Designing a minibinder against an ABC-type quaternary amine transporter

A phenylalanine on a target loop marks this site, with a second phenylalanine on a helix and charged residues around them. The target is a bacterial ABC-type quaternary amine transporter, possibly just one domain of it, and the binder is a 78-residue helical protein.

Target sequence: MVDLRIEGVFIRLGEFDLRDISLTIEAGEYFCILGPTGAGKSVLIECIAGLLRPDRGRIFLGDQDVTPLTPEQRNIGYVPQDYALFPHMSVRRNIGFGLRVRRLPQKEIDKRVGQLAELLHIEPILEREPLHLSGGEKQRVALARALAVQPPVLLLDEPLAAVDEQTRDRLCADLRDIQRRAGVTVIHISHNFEETLAVADRIGVMNAGRMVQVGTRRQIFSAPATRFVAQFTRSENILPLAGSPRLLPDGRVRLPLDTGDEILAAPSEPLPNTPALAVVRPEAVRITPQNGEGTPKGLIPATLTRITERGHLLRLEARTDAGTSFVSLELRRDALLAGFQVGDRVHLHVPPEDVHLIPSEKDTGG

Starting binder: MSEEEEYELDKEILEDFKILVRAIIKKIKENGSDEEYKKGQTRRLMTHFMDVYSAYKNPNHPLLEDLKDLVEELKKEI

Predicted complex (target, then binder):
Amino acid sequence: MVDLRIEGVFIRLGEFDLRDISLTIEAGEYFCILGPTGAGKSVLIECIAGLLRPDRGRIFLGDQDVTPLTPEQRNIGYVPQDYALFPHMSVRRNIGFGLRVRRLPQKEIDKRVGQLAELLHIEPILEREPLHLSGGEKQRVALARALAVQPPVLLLDEPLAAVDEQTRDRLCADLRDIQRRAGVTVIHISHNFEETLAVADRIGVMNAGRMVQVGTRRQIFSAPATRFVAQFTRSENILPLAGSPRLLPDGRVRLPLDTGDEILAAPSEPLPNTPALAVVRPEAVRITPQNGEGTPKGLIPATLTRITERGHLLRLEARTDAGTSFVSLELRRDALLAGFQVGDRVHLHVPPEDVHLIPSEKDTGG
Amino acid sequence: MSEEEEYELDKEILEDFKILVRAIIKKIKENGSDEEYKKGQTRRLMTHFMDVYSAYKNPNHPLLEDLKDLVEELKKEI
């Protein structure tokens, strides 16, 4: 296994550019590139694979500068979104194709295919043809085929796009286990944030031809660097500040919102010089029915304005008396027990430890 | 492996690859007119195609014209 280094890659393709992409993916890392359609994810993976030549910059696999090399010289395992299995070949023959092209002895091919079939738990289907495989089975066969030639790096292009929700979680766990057991460096392209949370060691968020943020799953989830990352990852409470935060005697920070409401944050190091946005994930916002008179200290009175079903969750939207809109995600079971209805008076709780601050800046990457 | 056996293996590899290319072209046509999708799939096919091409290191290899014809077939379909 080797690391992958991308150093200052630029490319202009008509209306689209990659703009100074620099990134290091560690050997044996499962790295996800996340972003919307048109962010440049496909252009970047094509540059890594050698299908496009960058206008500037370099790409290294370990110590080797692969920038001038053709795709076949890079020895990258590539799994396209549609898997591209040979429809007339058995699973066994599909997996062994690259070895046959490289003229390995049949005994060696049989040995390697058998080892991969065991690794990927596909022994029972070795004699089947692709037409009769489930989406998950096709994925495992495509992975086995790509791994057969022992690539130092594996590129997965939207590997779970055609897989239903019920199967996706199992396949995410399978992909992670396979990567660990094979000891391969993985680059996984996705537009689905929840998927990347399930498999990634680190996530790079792309937009408009730039790498906007690179971080651990926790950093991307809890500490989005820009408004764009917060929006894309559904950190839905993005609250403009009216002025500078004020430090309180108990060590907490008071945040004046542009509506006139105030929320509290825990101190973070370092505080931005000019914080412009407070960001709170909807999972952190708590809504309780208004019981009795008055407003308890630290709570904000509000009215429920919308309730939307989101699978096992309900998305609750509430508007404060000052006009601030907040979003909460509650378990369906808990929300049903509370009996929430649109128009209900409620109290909002925004835990100070769950408030993240984004500094004032132009949104150039997002 | 004799020269005849190598030729037959190369012929089988080329035929297998032709079947894959035609299957992918059919799928591209069935998934509409998204030009970016077509370009992406064509580029991905070229990675596999170059693996096959590198097996024919001899510039006078008897199957090189068949390989060139496959490239032209692919270009016509996109």

All structures and binding effects here are model predictions, not experimental findings. Each round makes replacements in the parent, the best design so far, and is judged against it.

Q: In round 1, does I13A/R43L/D51L make a better binder?

A: No, a far worse one is predicted, with no reliable docking. In the parent, I13 on helix 1 rests against target F97, R100 and V101, while R43 and D51 on helix 2 form salt bridges with target E46 and R102. Shrinking a hydrophobic side chain while removing those charges may cost too much. The starting design stays.

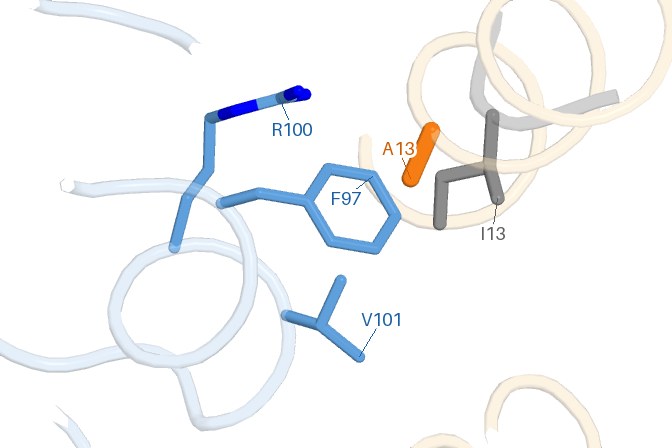
I13A beside target F97, R100 and V101, with the old side chain gray, the new one orange and target residues blue. These views use one predicted model apiece and draw its polar contacts as dashes; the discussion ignores those that don't recur across predictions.

Q: If we swap in L9K/D10K/M50I in round 2, does the binder hold on differently?

A: Yes, it is predicted to lose much of its hold, and no dependable complex emerges. The parent's L9 lies against target R100, D10 pairs with target R103, and M50 meets target E72. Lysines facing those arginines plausibly bring repulsion, though M50I may contribute. The parent stays.

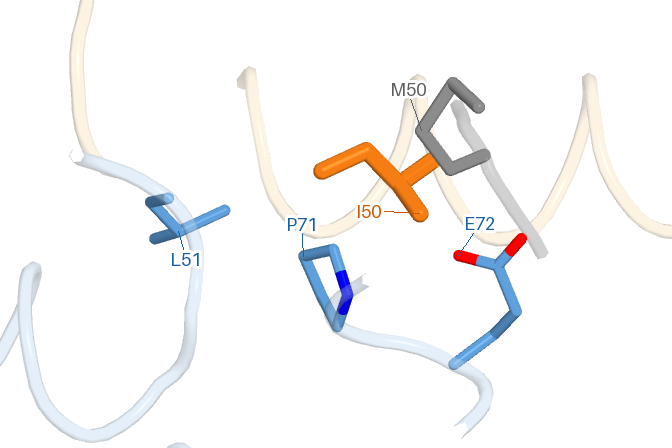
M50I with target L51, P71 and E72.

Q: Is complex formation favoured or disfavoured by L20F/I24F/R43S in round 3?

A: Disfavoured, the model predicts, and the binder's placement is uncertain. The parent's L20 and I24 both meet target A84, and L20 also reaches target F86. Aromatic rings may crowd this loop, while serine cannot keep the salt bridge to target E46. Nothing carries forward.

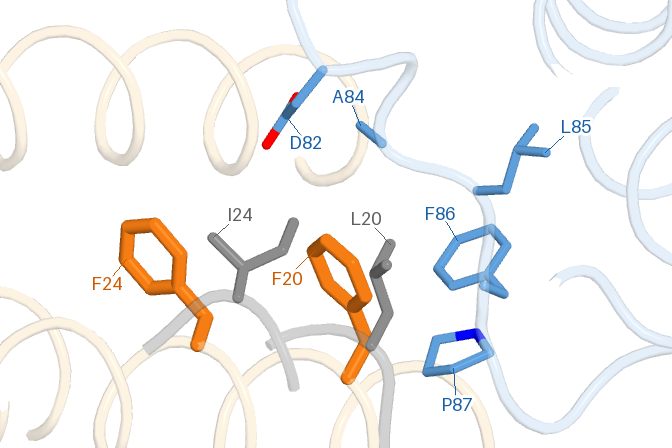
L20F/I24F beside target A84, L85 and F86.

Q: Would F17Y/L20Y, in round 4, make the binder better?

A: Probably not; it looks far worse and finds no convincing position. The parent's F17 only grazes target F86, while L20 sits against it. Tyrosines add bulk and hydroxyl groups that this nonpolar patch may not accommodate. The parent stays.

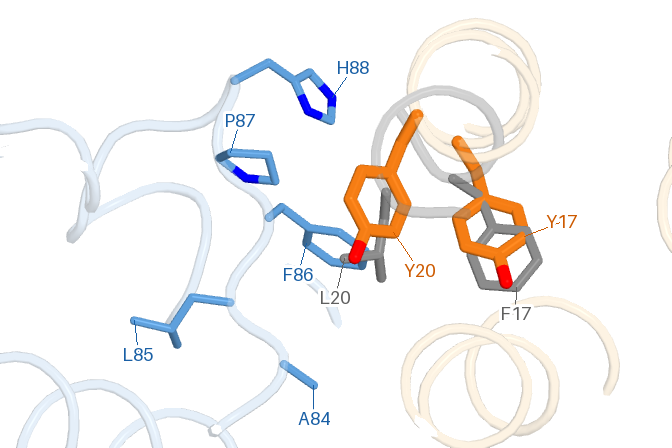
F17Y/L20Y near target A84, F86 and H88.

Q: Is the round 5 variant, E6A/F17M/R43L, expected to keep, gain or lose binding?

A: It is likely to gain a great deal. Binder M17 settles against target F86, perhaps because a flexible chain fits where a rigid ring does not. L43 gives up the salt bridge to target E46, and A6, like E6, only brushes target R103. Elsewhere, binder E12 pairs with target R100, although I13 leaves target F97. No replacement earns the credit alone, and all three enter the new parent.

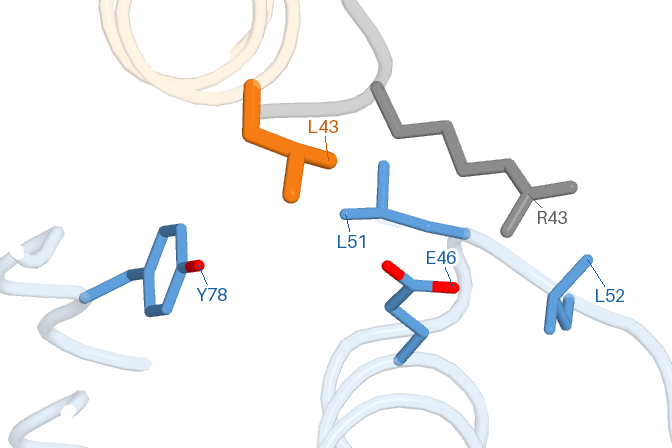
R43L with target E46, L51 and Y78.

Q: If we introduce I13L/M17S/A55S in round 6, should we expect improvement?

A: No, expect a decline. Binder L13 reaches target F97 as well as V101, and S55 trades alanine's contact with target V101 and R102 for hydrogen bonds to V101 and R103. Short, polar S17, however, loses target F86. That hydrophobic loss may outweigh the gains, and the parent stays.

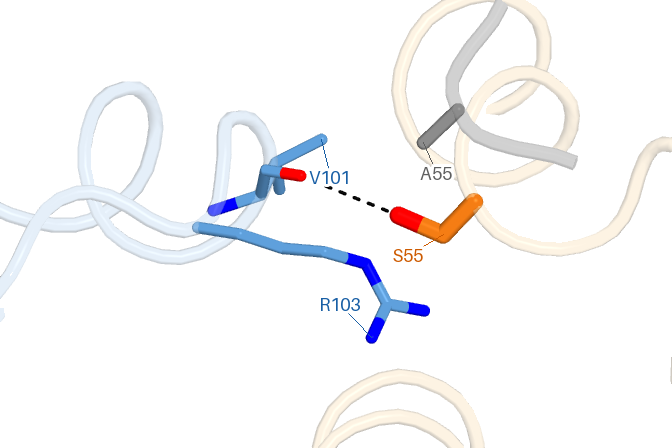
A55S near target V101 and R103, with the old binder laid onto the new pose.

Q: In round 7, does A6I/A55R make a better binder?

A: No, a worse one is predicted. Binder I6 gains contact with target R103, but R55 leaves target V101 and R102 and merely skims target E72. The binder shifts, and its R44 loses target D82. A long, positive side chain probably fits poorly beside the target's arginines. The parent stays.

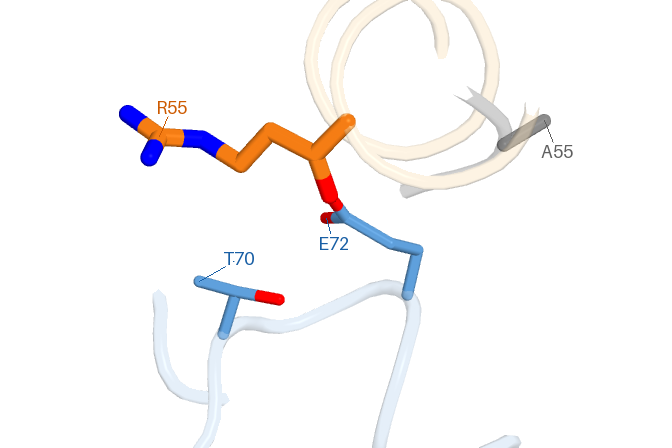
A55R near target T70 and E72, with the old binder laid onto the new pose.

Q: If we swap in D10N/E12M in round 8, does the binder hold on differently?

A: Yes, its predicted hold is far weaker. Binder N10 keeps a hydrogen bond to target R103 but not the salt bridge, and M12 abandons target R100. Both replacements remove negative charge facing arginines, which suggests that charge matters along this stretch of helix 1. Neither is kept.

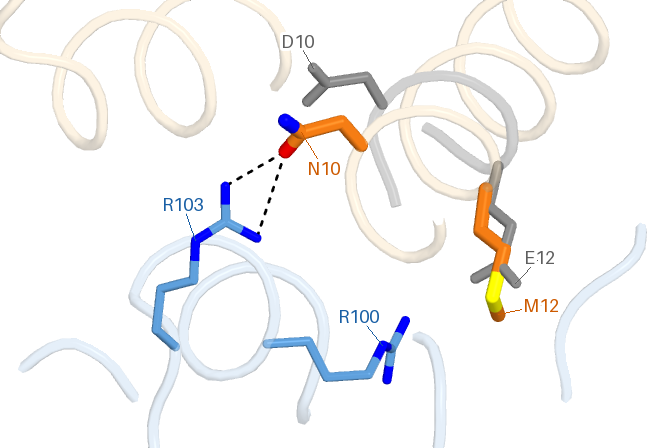
D10N/E12M with target R100 and R103.

Q: Is complex formation favoured or disfavoured by L9K/L20F/D51S in round 9?

A: Strongly disfavoured in the prediction, with no trustworthy arrangement. The parent's L9 touches target R100 and R103, L20 touches target F86, and D51 pairs with target R102. Added positive charge, added bulk or the lost salt bridge could each be responsible. The parent stays.

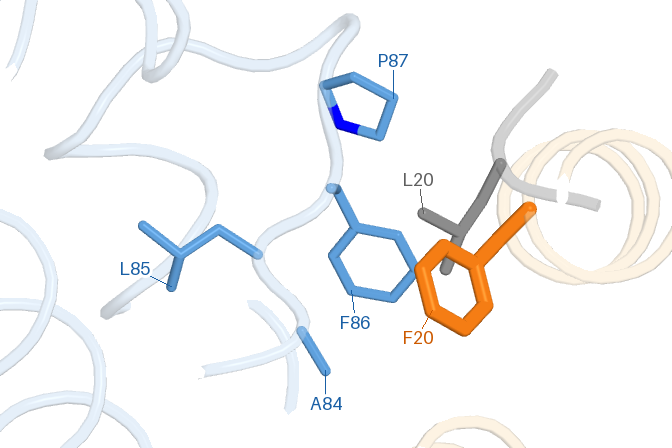
L20F beside target A84, F86 and P87.

Q: Would D10T/A55T/Y56L, in round 10, make the binder better?

A: Probably not; it looks far worse. All three concern target R103. Binder T10 reduces a salt bridge to a hydrogen bond, T55 moves its contact there from target V101 and R102, and L56, on the loop after helix 2, lacks the hydrogen bond tyrosine makes. Weaker polar pairing with R103 is a plausible cause. The parent stays.

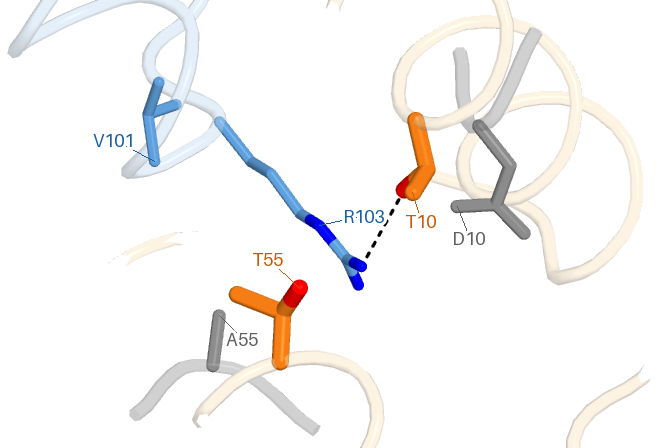
D10T/A55T near target V101 and R103, with the old binder laid onto the new pose.

Q: Is the round 11 variant, I13L/L43M, expected to keep, gain or lose binding?

A: It is likely to lose binding. Binder L13 adds target F97, and M43 nestles against target I45, E46, L51 and Y78, where leucine makes only glancing contact. Meanwhile, binder L9 loses target R100, and R44 loses its hydrogen bond to the backbone of target D82. The contacts do not clearly explain the decline. The parent stays.

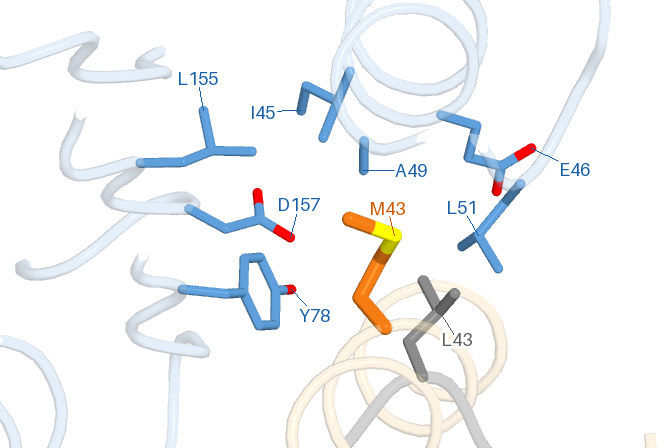
L43M among target I45, E46, L51 and Y78.

Q: If we introduce L9F/L43K/R44V in round 12, should we expect improvement?

A: Yes, improvement is expected. Binder F9 keeps target R100 and R103 and adds V101; aromatic faces often lie well against arginine. K43 restores a salt bridge to target E46. V44 gives up the hydrogen bond to target D82 but sits against target P80, D82, Y83 and A84, suggesting that a compact nonpolar group suffices here. Binder I13 also regains target F97. The three share the credit and enter the new parent.

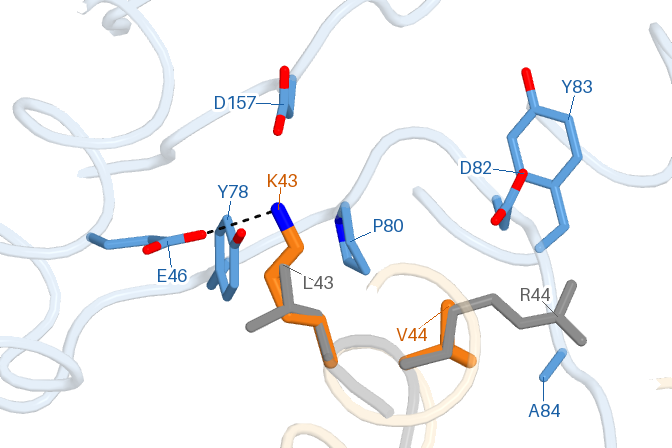
L43K/R44V with target E46, P80, D82, Y83 and A84.

Q: In round 13, does A6E/A55G make a better binder?

A: Yes, it is predicted to. The restored binder E6 makes no lasting contact, though its charge may suit the nearby arginines. G55 exchanges alanine's contact with target V101 and R102 for a backbone hydrogen bond to target R103. Binder D51 regains its salt bridge to target R102, and Y56 its hydrogen bond to R103. Glycine may let the end of helix 2 sit closer, but its effect is not isolated. Both carry forward.

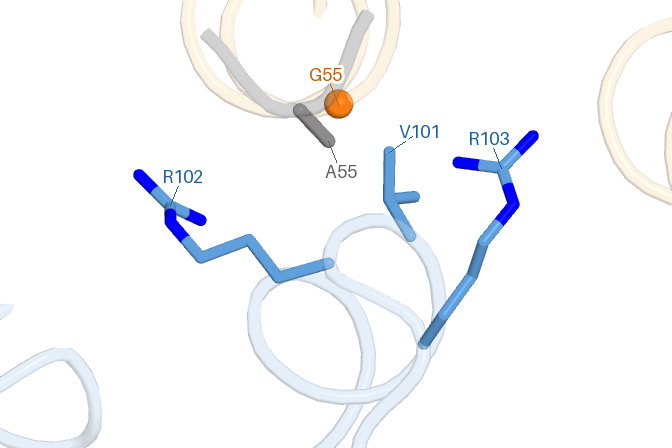
A55G beside target V101, R102 and R103.

Q: If we swap in D16E/L20A/I24M in round 14, does the binder hold on differently?

A: Yes, it is predicted to lose much of its hold, with no credible docking. The parent's D16 lies against target F86, H88 and M89, hydrogen-bonds to H88 and pairs with target R100. Glutamate keeps the charge but may overshoot these partners. A20 probably leaves a gap at target F86, and M24 may disturb the fit at target A84. The parent stays.

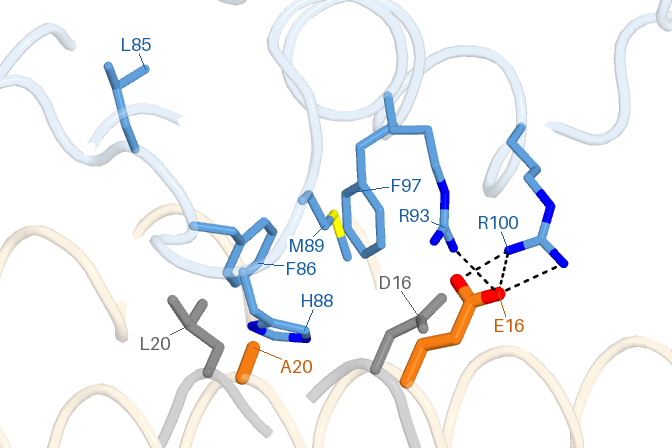
D16E/L20A near target F86, H88, M89 and R100.

Q: Is complex formation favoured or disfavoured by S54A/L64R in round 15?

A: Disfavoured, according to the model. Binder A54 lacks the hydroxyl that bonds to target R102, and nearby Y56 loses its contact with target V101 and its hydrogen bond to R103. Position 64, on helix 3, makes no lasting contact as either residue. S54A is therefore the likelier cause, though an indirect effect of L64R remains possible. Neither is kept.

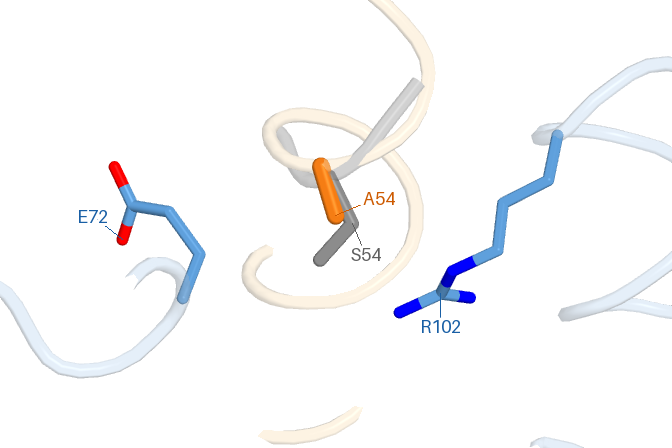
S54A with target E72 and R102.

The best design comes from round 13 and differs from the start by L9F/F17M/R43K/R44V/A55G. It is predicted to bind far better, and its modelled interface is confident.

Final binder: MSEEEEYEFDKEILEDMKILVRAIIKKIKENGSDEEYKKGQTKVLMTHFMDVYSGYKNPNHPLLEDLKDLVEELKKEI

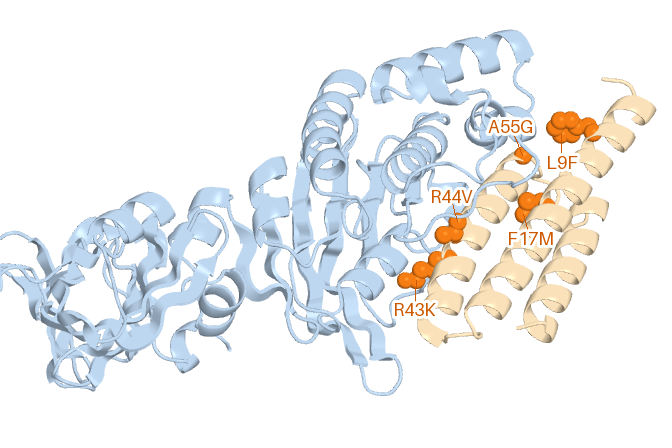
The final complex, with the target pale blue, the binder pale orange and side chains that differ from the start as orange spheres.

The predictions favour a well-fitted hydrophobic centre with complementary charges around it, although every round combines replacements and so each preference is an inference. On the binder, I13, M17 and V52 cover target F97, while M17 and L20 meet target F86. Medium nonpolar side chains suit these places. I24 and compact V44 fit around target A84, and aromatic F9 lies across target R100, V101 and R103.

The target's arginines appear to want acids and hydrogen-bond partners: binder D16 for R100, D10 and Y56 for R103, and D51 and S54 for R102, with E12 also worth keeping. Glycine at binder position 55 leaves the backbone free to meet R103. Position 43 is more tolerant, since leucine and lysine each appear in an improved design.

The predictions disfavour designs with lysine at binder positions 9 or 10, neutral replacements of D10, E12 or D51, aromatics or alanine at 20, polar residues at 17, or anything larger than alanine at 55. Above all, they favour a snug fit around target F86 and F97 with the pairing to R100, R102 and R103 intact.